Q: A tryptophan sits amid a helical patch on the target, an MHD2 domain-containing protein from Sordariomycetes.

The target sequence is: MDEPLRVLRRNLDFLSRALSAASLRRVWYEALYRLQDTLWNGVLVRQSFTALGAAQFAHDAGALLALVDRYLPAGSSALEPLRQGLRLLNLPSSSSAPAAGAGPTTMTLKEAADRAFASNEEARRLLEELGLEALTPTNARQILERRVENSESIGW

The starting 68-residue minibinder is: SLARSALARLLFYVAYVLTGGDREAAVRLYRAMRRGEPPPEAILRKMSPESREAARSFIELFREAERQ

The predicted pose of the binder on its target:
């Protein structure tokens, strides 16, 4: 038996039971808010991301979000700001990358940054159009400037 | 991996919440929870009855997961 696989299975079983326990629900929400703060302030708005780095972070954080979503009633709503921040971080560098079916609804990093830094009103409109209403204009600007494509622009 | 690190951080944050934000007590409680061992009595005495009950529930759930 592979010991790393055994440890992973035990951790997943523990997590499923602990997240489902009604008596622990309030403690879990508070702990998840603190985890979100750690990921947000320590990684999301602190590191510089390439497209691959942004995708890797979203993939890793998404695994955690999926476990919470599955086993804690309404628990993933507590992490909605992080979920939406990851979506914003992963906007494409150029519109030429999307397939034709992605069409004019595909927002690029540059378009989003231009709108987010124009004004709070325009940033709110941007976030509403993208379905990212858990984020504030300040959040949007903090996240968009973490992509290397935007920080390489002198026009920030 | 981030998934493994996230579980450890969640366990610590649970302990931190249960001890009322006492970081030293949280470290000791976290270790007890990770091992499925009774927490130090000195730490339990300072916790509310509700928090003590939650800590015991958490440890029992961890022990059950380890047995499977």
């Amino acid at each position: 038996m592979d010991e790393p696989l055994r440890v992973l299975r035990r951790n997943l079983d523990f997590l499923s039971r602990a997240l489902s326990a009604a008596s622990l629900r309030r403690v879990w929400y508070e702990a998840l808010y603190r985890l979100q703060d750690t990921l947000w302030n320590g990684v999301l708005v602190r590191q510089s991301f390439t497209a691959l780095g942004a995708a890797q972070f979203a993939h890793d954080a998404g695994a955690l979000l999926a476990l919470v979503d599955r086993y804690l009633p309404a628990g993933s709503s507590a992490l909605e700001p992080l979920r939406q921040g990851l979506r914003l971080l992963n906007l494409p560098s150029s519109s030429s990358a999307p397939a034709a079916g992605a069409g004019p609804t595909t927002m690029t990093l540059k378009e989003a940054a231009d709108r987010a830094f124009a004004s709070n009103e325009e940033a709110r409109r941007l976030l509403e159009e993208l379905g990212l209403e858990a984020l504030t204009p300040t959040n949007a600007r903090q996240i968009l400037e973490r992509r290397v494509e935007n920080s390489e622009s002198i026009g920030w | 991996s981030l998934a493994r690190s996230a579980l450890a951080r969640l366990l610590f944050y649970v302990a931190y919440v249960l001890t009322g934000g006492d970081r030293e007590a949280a470290v000791r409680l976290y270790r007890a929870m990770r091992r499925g061992e009774p927490p130090p009595e000195a730490i339990l005495r300072k916790m509310s009855p509700e928090s003590r009950e939650a800590a015991r529930s958490f440890i029992e759930l961890f022990r059950e997961a380890e047995r499977q």

How do they meet?

A: The binder's first and fourth helices lie against the target, with Leu10 from one and Phe58 from the other touching that tryptophan, Trp28. All structures and outcomes here are computed predictions, untested by experiment.

Q: Would S57Y+F58L+A65H leave binding unaffected?

A: No, predicted binding drops. Originally, binder Phe58 rests on target Phe14, Leu24 and Trp28, while binder Ala65 meets target Phe14 and Ser57 grazes target Ser23. The variant has no reliable pose, so blaming the lost aromatic ring is only a guess.

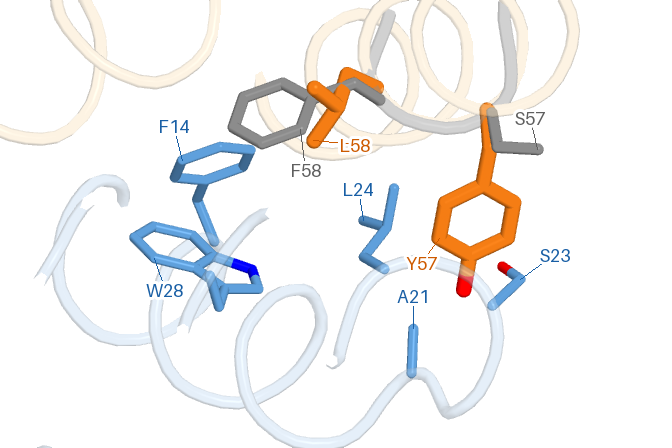
F58L and S57Y overlaid on the earlier pose, with old side chains gray, new ones orange, and target residues including Phe14 and Trp28 blue. Here and below, any dashes link polar atoms that lie close in one sampled model; the text counts only contacts that most of the models share.

Q: Is L10A+A54L+Q68E predicted to improve on the starting design?

A: No, it is a step backward, with no dependable pose. Binder Ala54 and Gln68 only brush the target, whereas Leu10 nestles among the target's Trp28, Ala31, Leu32 and Leu35. Alanine probably leaves that hydrophobic hollow underfilled.

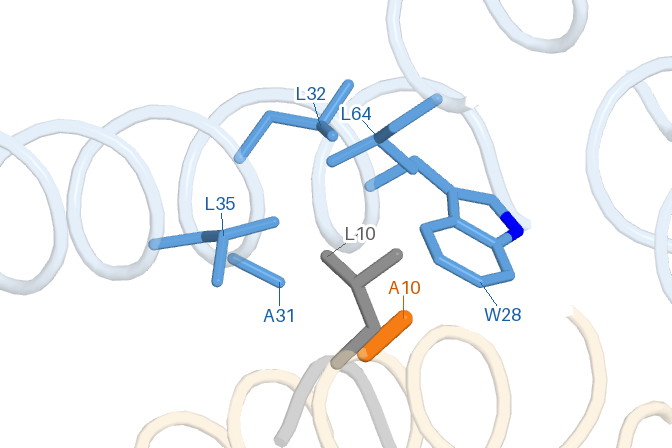
L10A overlaid on the earlier pose, near target Trp28, Leu32 and Leu35.

Q: Is Y13D+A65M predicted to bind more strongly?

A: No, more weakly, and its placement is uncertain. Binder Tyr13 lies along target Ala31, Arg34 and Leu35 and hydrogen-bonds to Thr38. A short, charged aspartate is unlikely to do both jobs, though the methionine's effect cannot be separated.

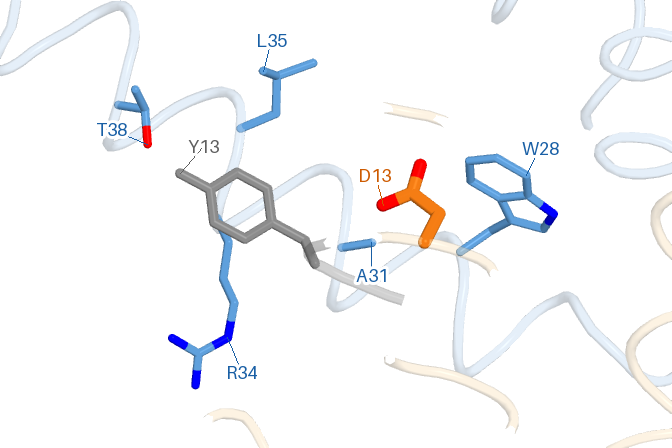
Y13D overlaid on the earlier pose, near target Arg34, Leu35 and Thr38.

Q: Following A6N+E64R, how does the binder compare with the start?

A: It is expected to bind worse, with no clear pose. Asparagine would put a polar group where binder Ala6 meets target Leu64, and arginine would undo binder Glu64's salt bridge to target Arg17. Either could hurt.

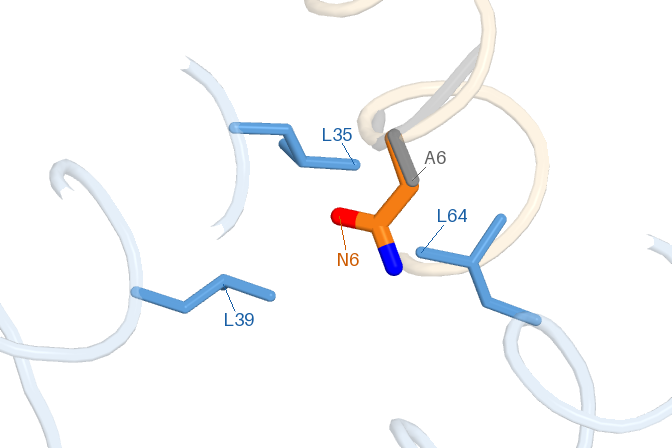
A6N overlaid on the earlier pose, near target Leu35, Leu39 and Leu64.

Q: Is it true that L2F+V17I+L61I would leave binding unaffected?

A: No, predicted binding rises greatly, making this the best design so far. Binder Phe2 keeps leucine's contacts with target Phe57 and Asp60 and trades Ala61 for Leu39 and Leu64. Binder Ile17 adds target Ala31 to Val27 and Glu30. The pose shifts, taking binder position 61 from target Ala18 to Tyr71. Fuller hydrophobic packing may explain the gain, but no single change can be credited.

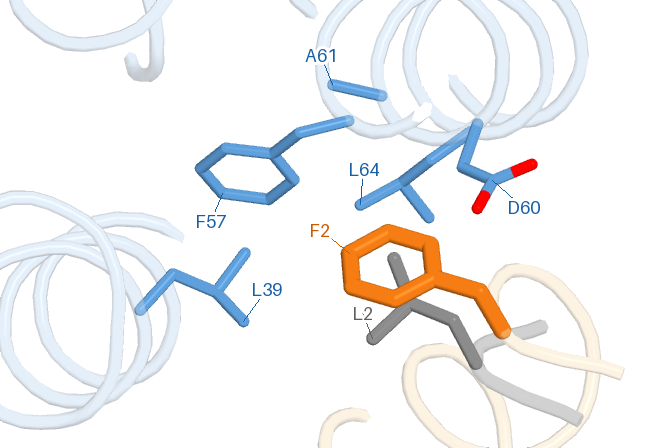
L2F among target Leu39, Phe57, Asp60 and Leu64.

Q: Is Y13N+K46E+E53R a predicted improvement on that design?

A: No, a step backward. Binder Asn13 touches target Ala31 and hydrogen-bonds to its backbone, but loses tyrosine's contacts with Arg34, Leu35 and Thr38. Binder position 53 leaves target Ser20, and position 46 has no steady contact either way. The pose also moves, pulling binder Ile17 and Leu18 off target Val27.

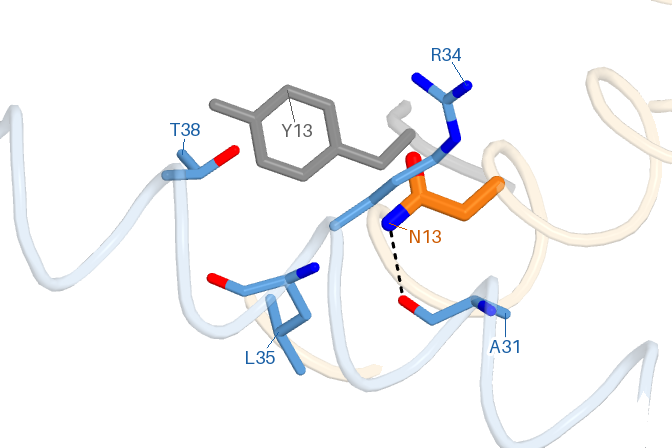
Y13N beside target Ala31, Arg34, Leu35 and Thr38.

Q: Is A6W+F58I predicted to bind more strongly?

A: No, far more weakly, with no trustworthy pose. Tryptophan may be too bulky where binder Ala6 meets target Leu64, and isoleucine may cover target Leu24, Val27 and Trp28 less well than binder Phe58 now does.

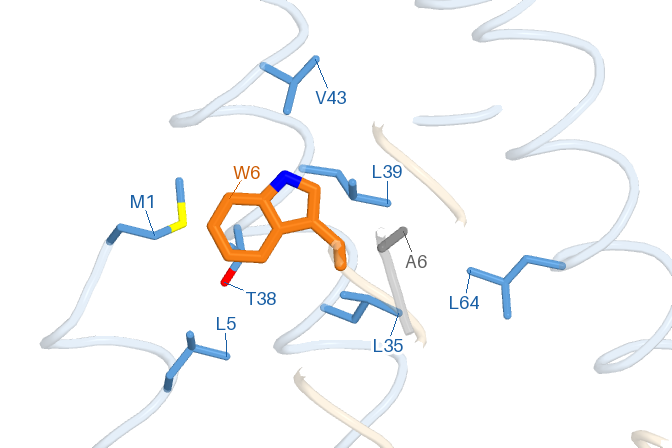
A6W near target Leu35, Leu39 and Leu64.

Q: Following A6F+I17V+E50H, how does binding compare with the best design so far?

A: It is predicted to be much worse, and the pose is unresolved. Crowding at binder position 6 is again plausible. However, valine also trims binder Ile17 beside target Ala31, and histidine replaces Glu50, which skims target Ser23.

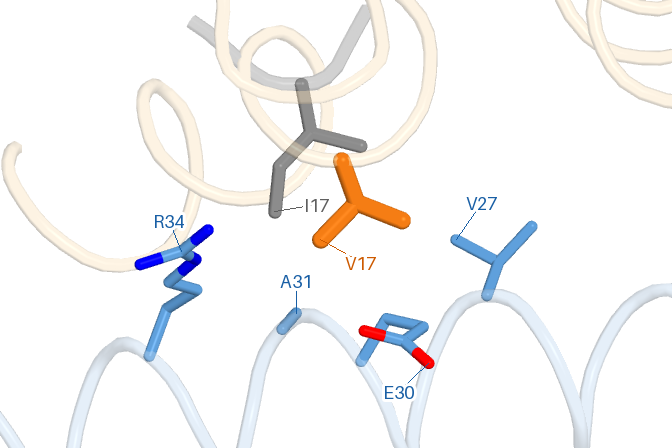
I17V beside target Val27, Glu30 and Ala31.

Q: Would F2Y+Y13I+Q68W leave binding unaffected?

A: No, predicted binding falls sharply, leaving no reliable pose. The changes add a hydroxyl to binder Phe2's largely hydrophobic surroundings and replace the residues that hydrogen-bond to target Thr38 and Arg70. Any of these could contribute.

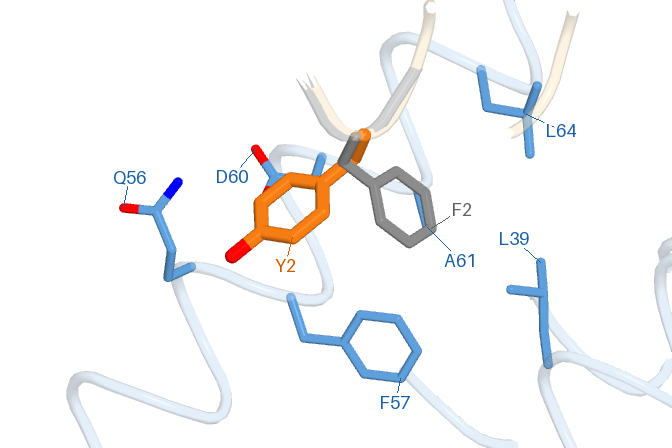
F2Y overlaid on the earlier pose, near target Leu39, Phe57 and Leu64.

Q: Is S51N+A65M predicted to improve on the best design so far?

A: Yes, and both changes carry forward. Binder Ala65 touches only target Tyr71, whereas the longer, flexible methionine also reaches Trp28 and Leu67. Binder position 51 has no lasting contact before or after, so the added packing is the likelier cause, though it is not isolated.

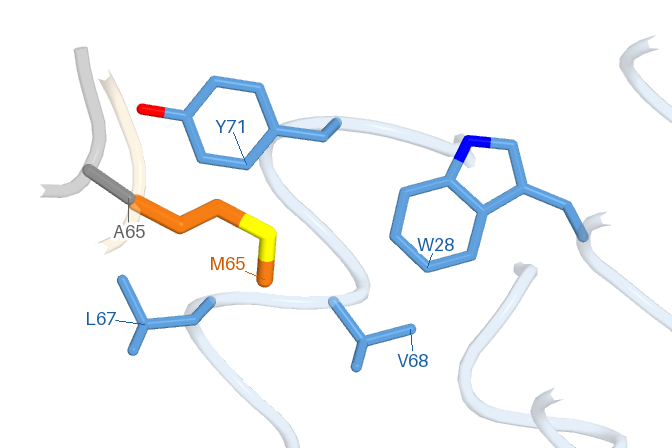
A65M among target Trp28, Leu67, Val68 and Tyr71.

Q: Is A3V+A54L predicted to bind more strongly?

A: Yes, it appears to, and it becomes the best design so far. Binder Val3 gains a contact with target Ala63. Binder Leu54 settles against target Ser23 and Leu24, where alanine hardly reaches. Elsewhere, binder Phe62 gains target Trp28, and Gln68 gains target Tyr71. Both larger side chains plausibly fill spare room.

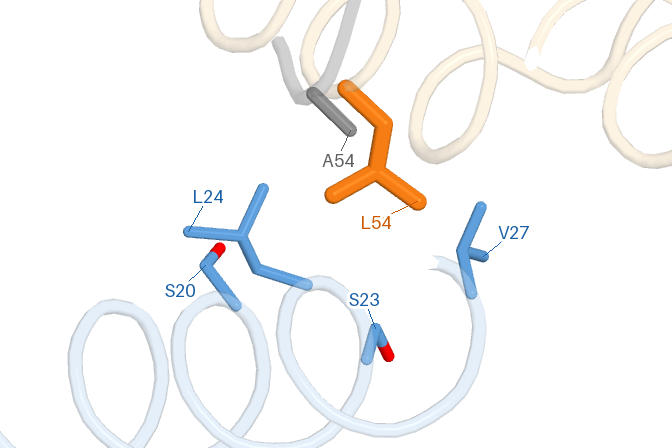
A54L beside target Ser23 and Leu24.

Q: Following R9K+I17L, how does the binder compare?

A: It is expected to bind comparably, and neither change is kept. Binder Lys9 retains target Leu35 and Thr38, and binder Leu17 retains target Val27, Glu30 and Ala31, consistent with swaps that preserve charge and hydrophobic bulk.

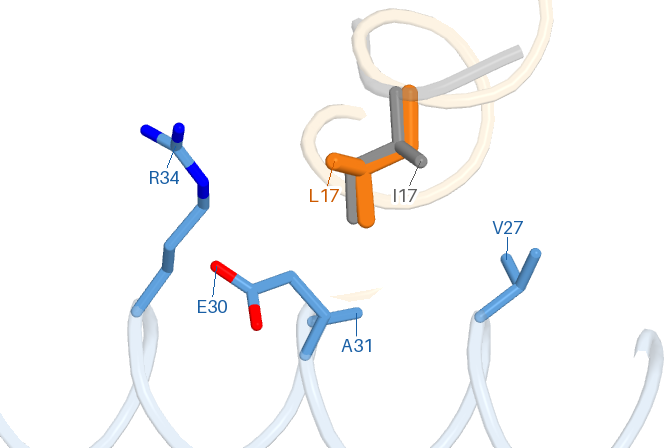
I17L beside target Val27, Glu30 and Ala31.

Q: Is it true that Y16L+L54F would leave binding unaffected?

A: No, predicted binding drops steeply. Binder Leu16 nearly loses tyrosine's contact with target Arg34. Binder Phe54 reaches target Leu19, Leu24, Val27 and Trp28, but Phe58 loses the target's Leu24 and Val27, and binder Ile61 also loses Leu24. The new ring may displace its own neighbours.

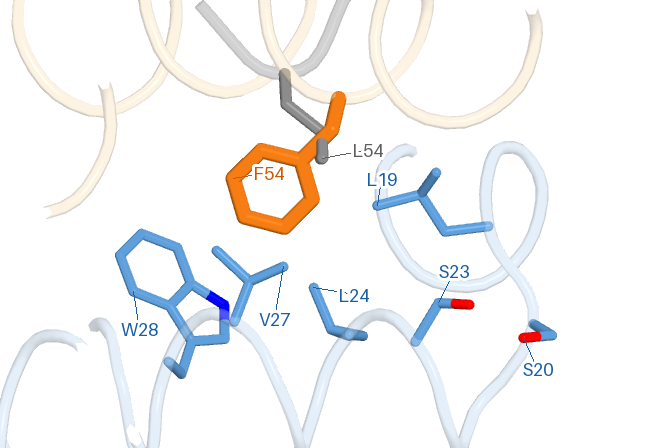
L54F among target Leu19, Leu24, Val27 and Trp28.

Q: Is F58Y+F62L a predicted improvement on the best design so far?

A: No, a large step backward. Binder Tyr58 keeps target Trp28 but loses Leu24 and Val27, perhaps because its hydroxyl suits that nonpolar patch poorly. Binder Leu62 loses Trp28, the pose shifts, and binder Met65 leaves target Trp28 and Tyr71.

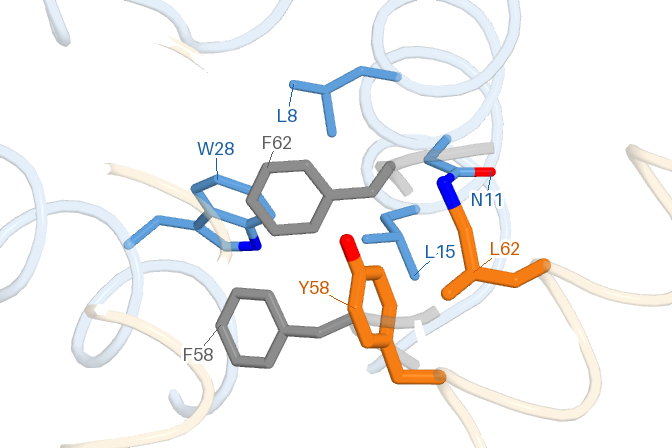
F58Y+F62L near target Leu15 and Trp28, with the old binder overlaid on the new pose.

Q: Is R9Y+F62Y predicted to bind more strongly?

A: No, it appears comparable and is not kept. Binder Tyr9 holds target Thr38 but loses Leu35, and binder Gln68 stops packing against target Tyr71. Target Trp28 loses binder position 62 but gains Ile61, which may compensate.

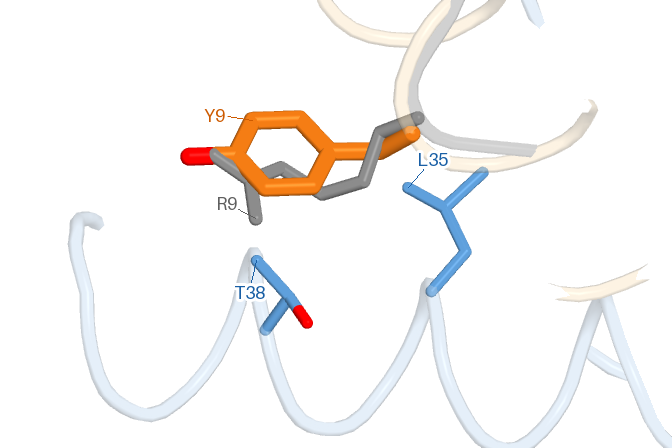
R9Y beside target Leu35 and Thr38.

Q: Following L54M+F58L, how does binding compare with the best design so far?

A: It is predicted to be far worse. Binder Met54 adds target Val27, but binder Leu58 gives up Val27 and Trp28, lying on target Ala18 and Leu24 in a shifted pose. New contacts elsewhere apparently cannot make up for the losses.

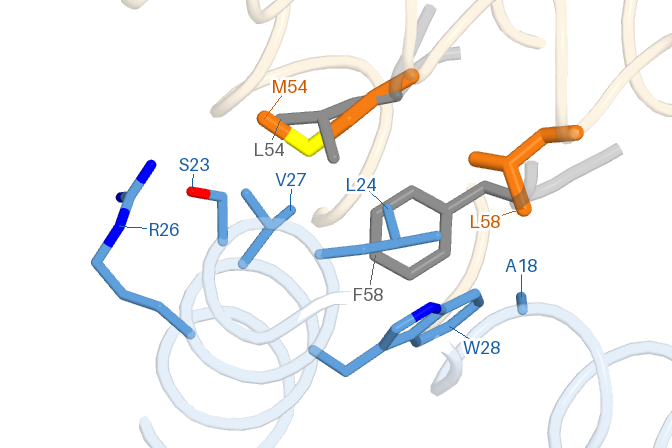
L54M+F58L near target Leu24, Val27 and Trp28, with the old binder overlaid on the new pose.

Q: Which design comes out best overall?

A: The one carrying L2F+A3V+V17I+S51N+A54L+L61I+A65M. It has a confidently modelled interface and is predicted to bind far better than the start.

Its sequence is: SFVRSALARLLFYVAYILTGGDREAAVRLYRAMRRGEPPPEAILRKMSPENRELARSFIEIFREMERQ

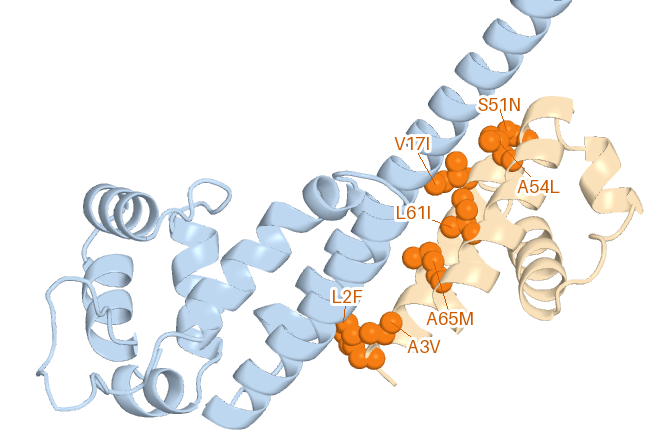
The final complex, with the target pale blue, the binder pale orange and the changed side chains as orange spheres.

Q: What does this target want from a binder?

A: The predictions favor a broad hydrophobic face on two helices, although grouped changes make each position's role an inference. On the binder's first helix, they favor Phe2 against target Leu39 and Phe57, valine at 3, a small alanine at 6, leucine at 10, and Tyr13 with its hydrogen bond to target Thr38. Binder position 17 accepts isoleucine or leucine, and position 9 is tolerant.

On the fourth helix, they favor Phe58 and Met65 against target Trp28, supported by leucine at 54 and isoleucine at 61. They argue against bulky or polar side chains at 6, shrinking 10, replacing the rings at 13 or 58, and a phenylalanine at 54 that may crowd its neighbours.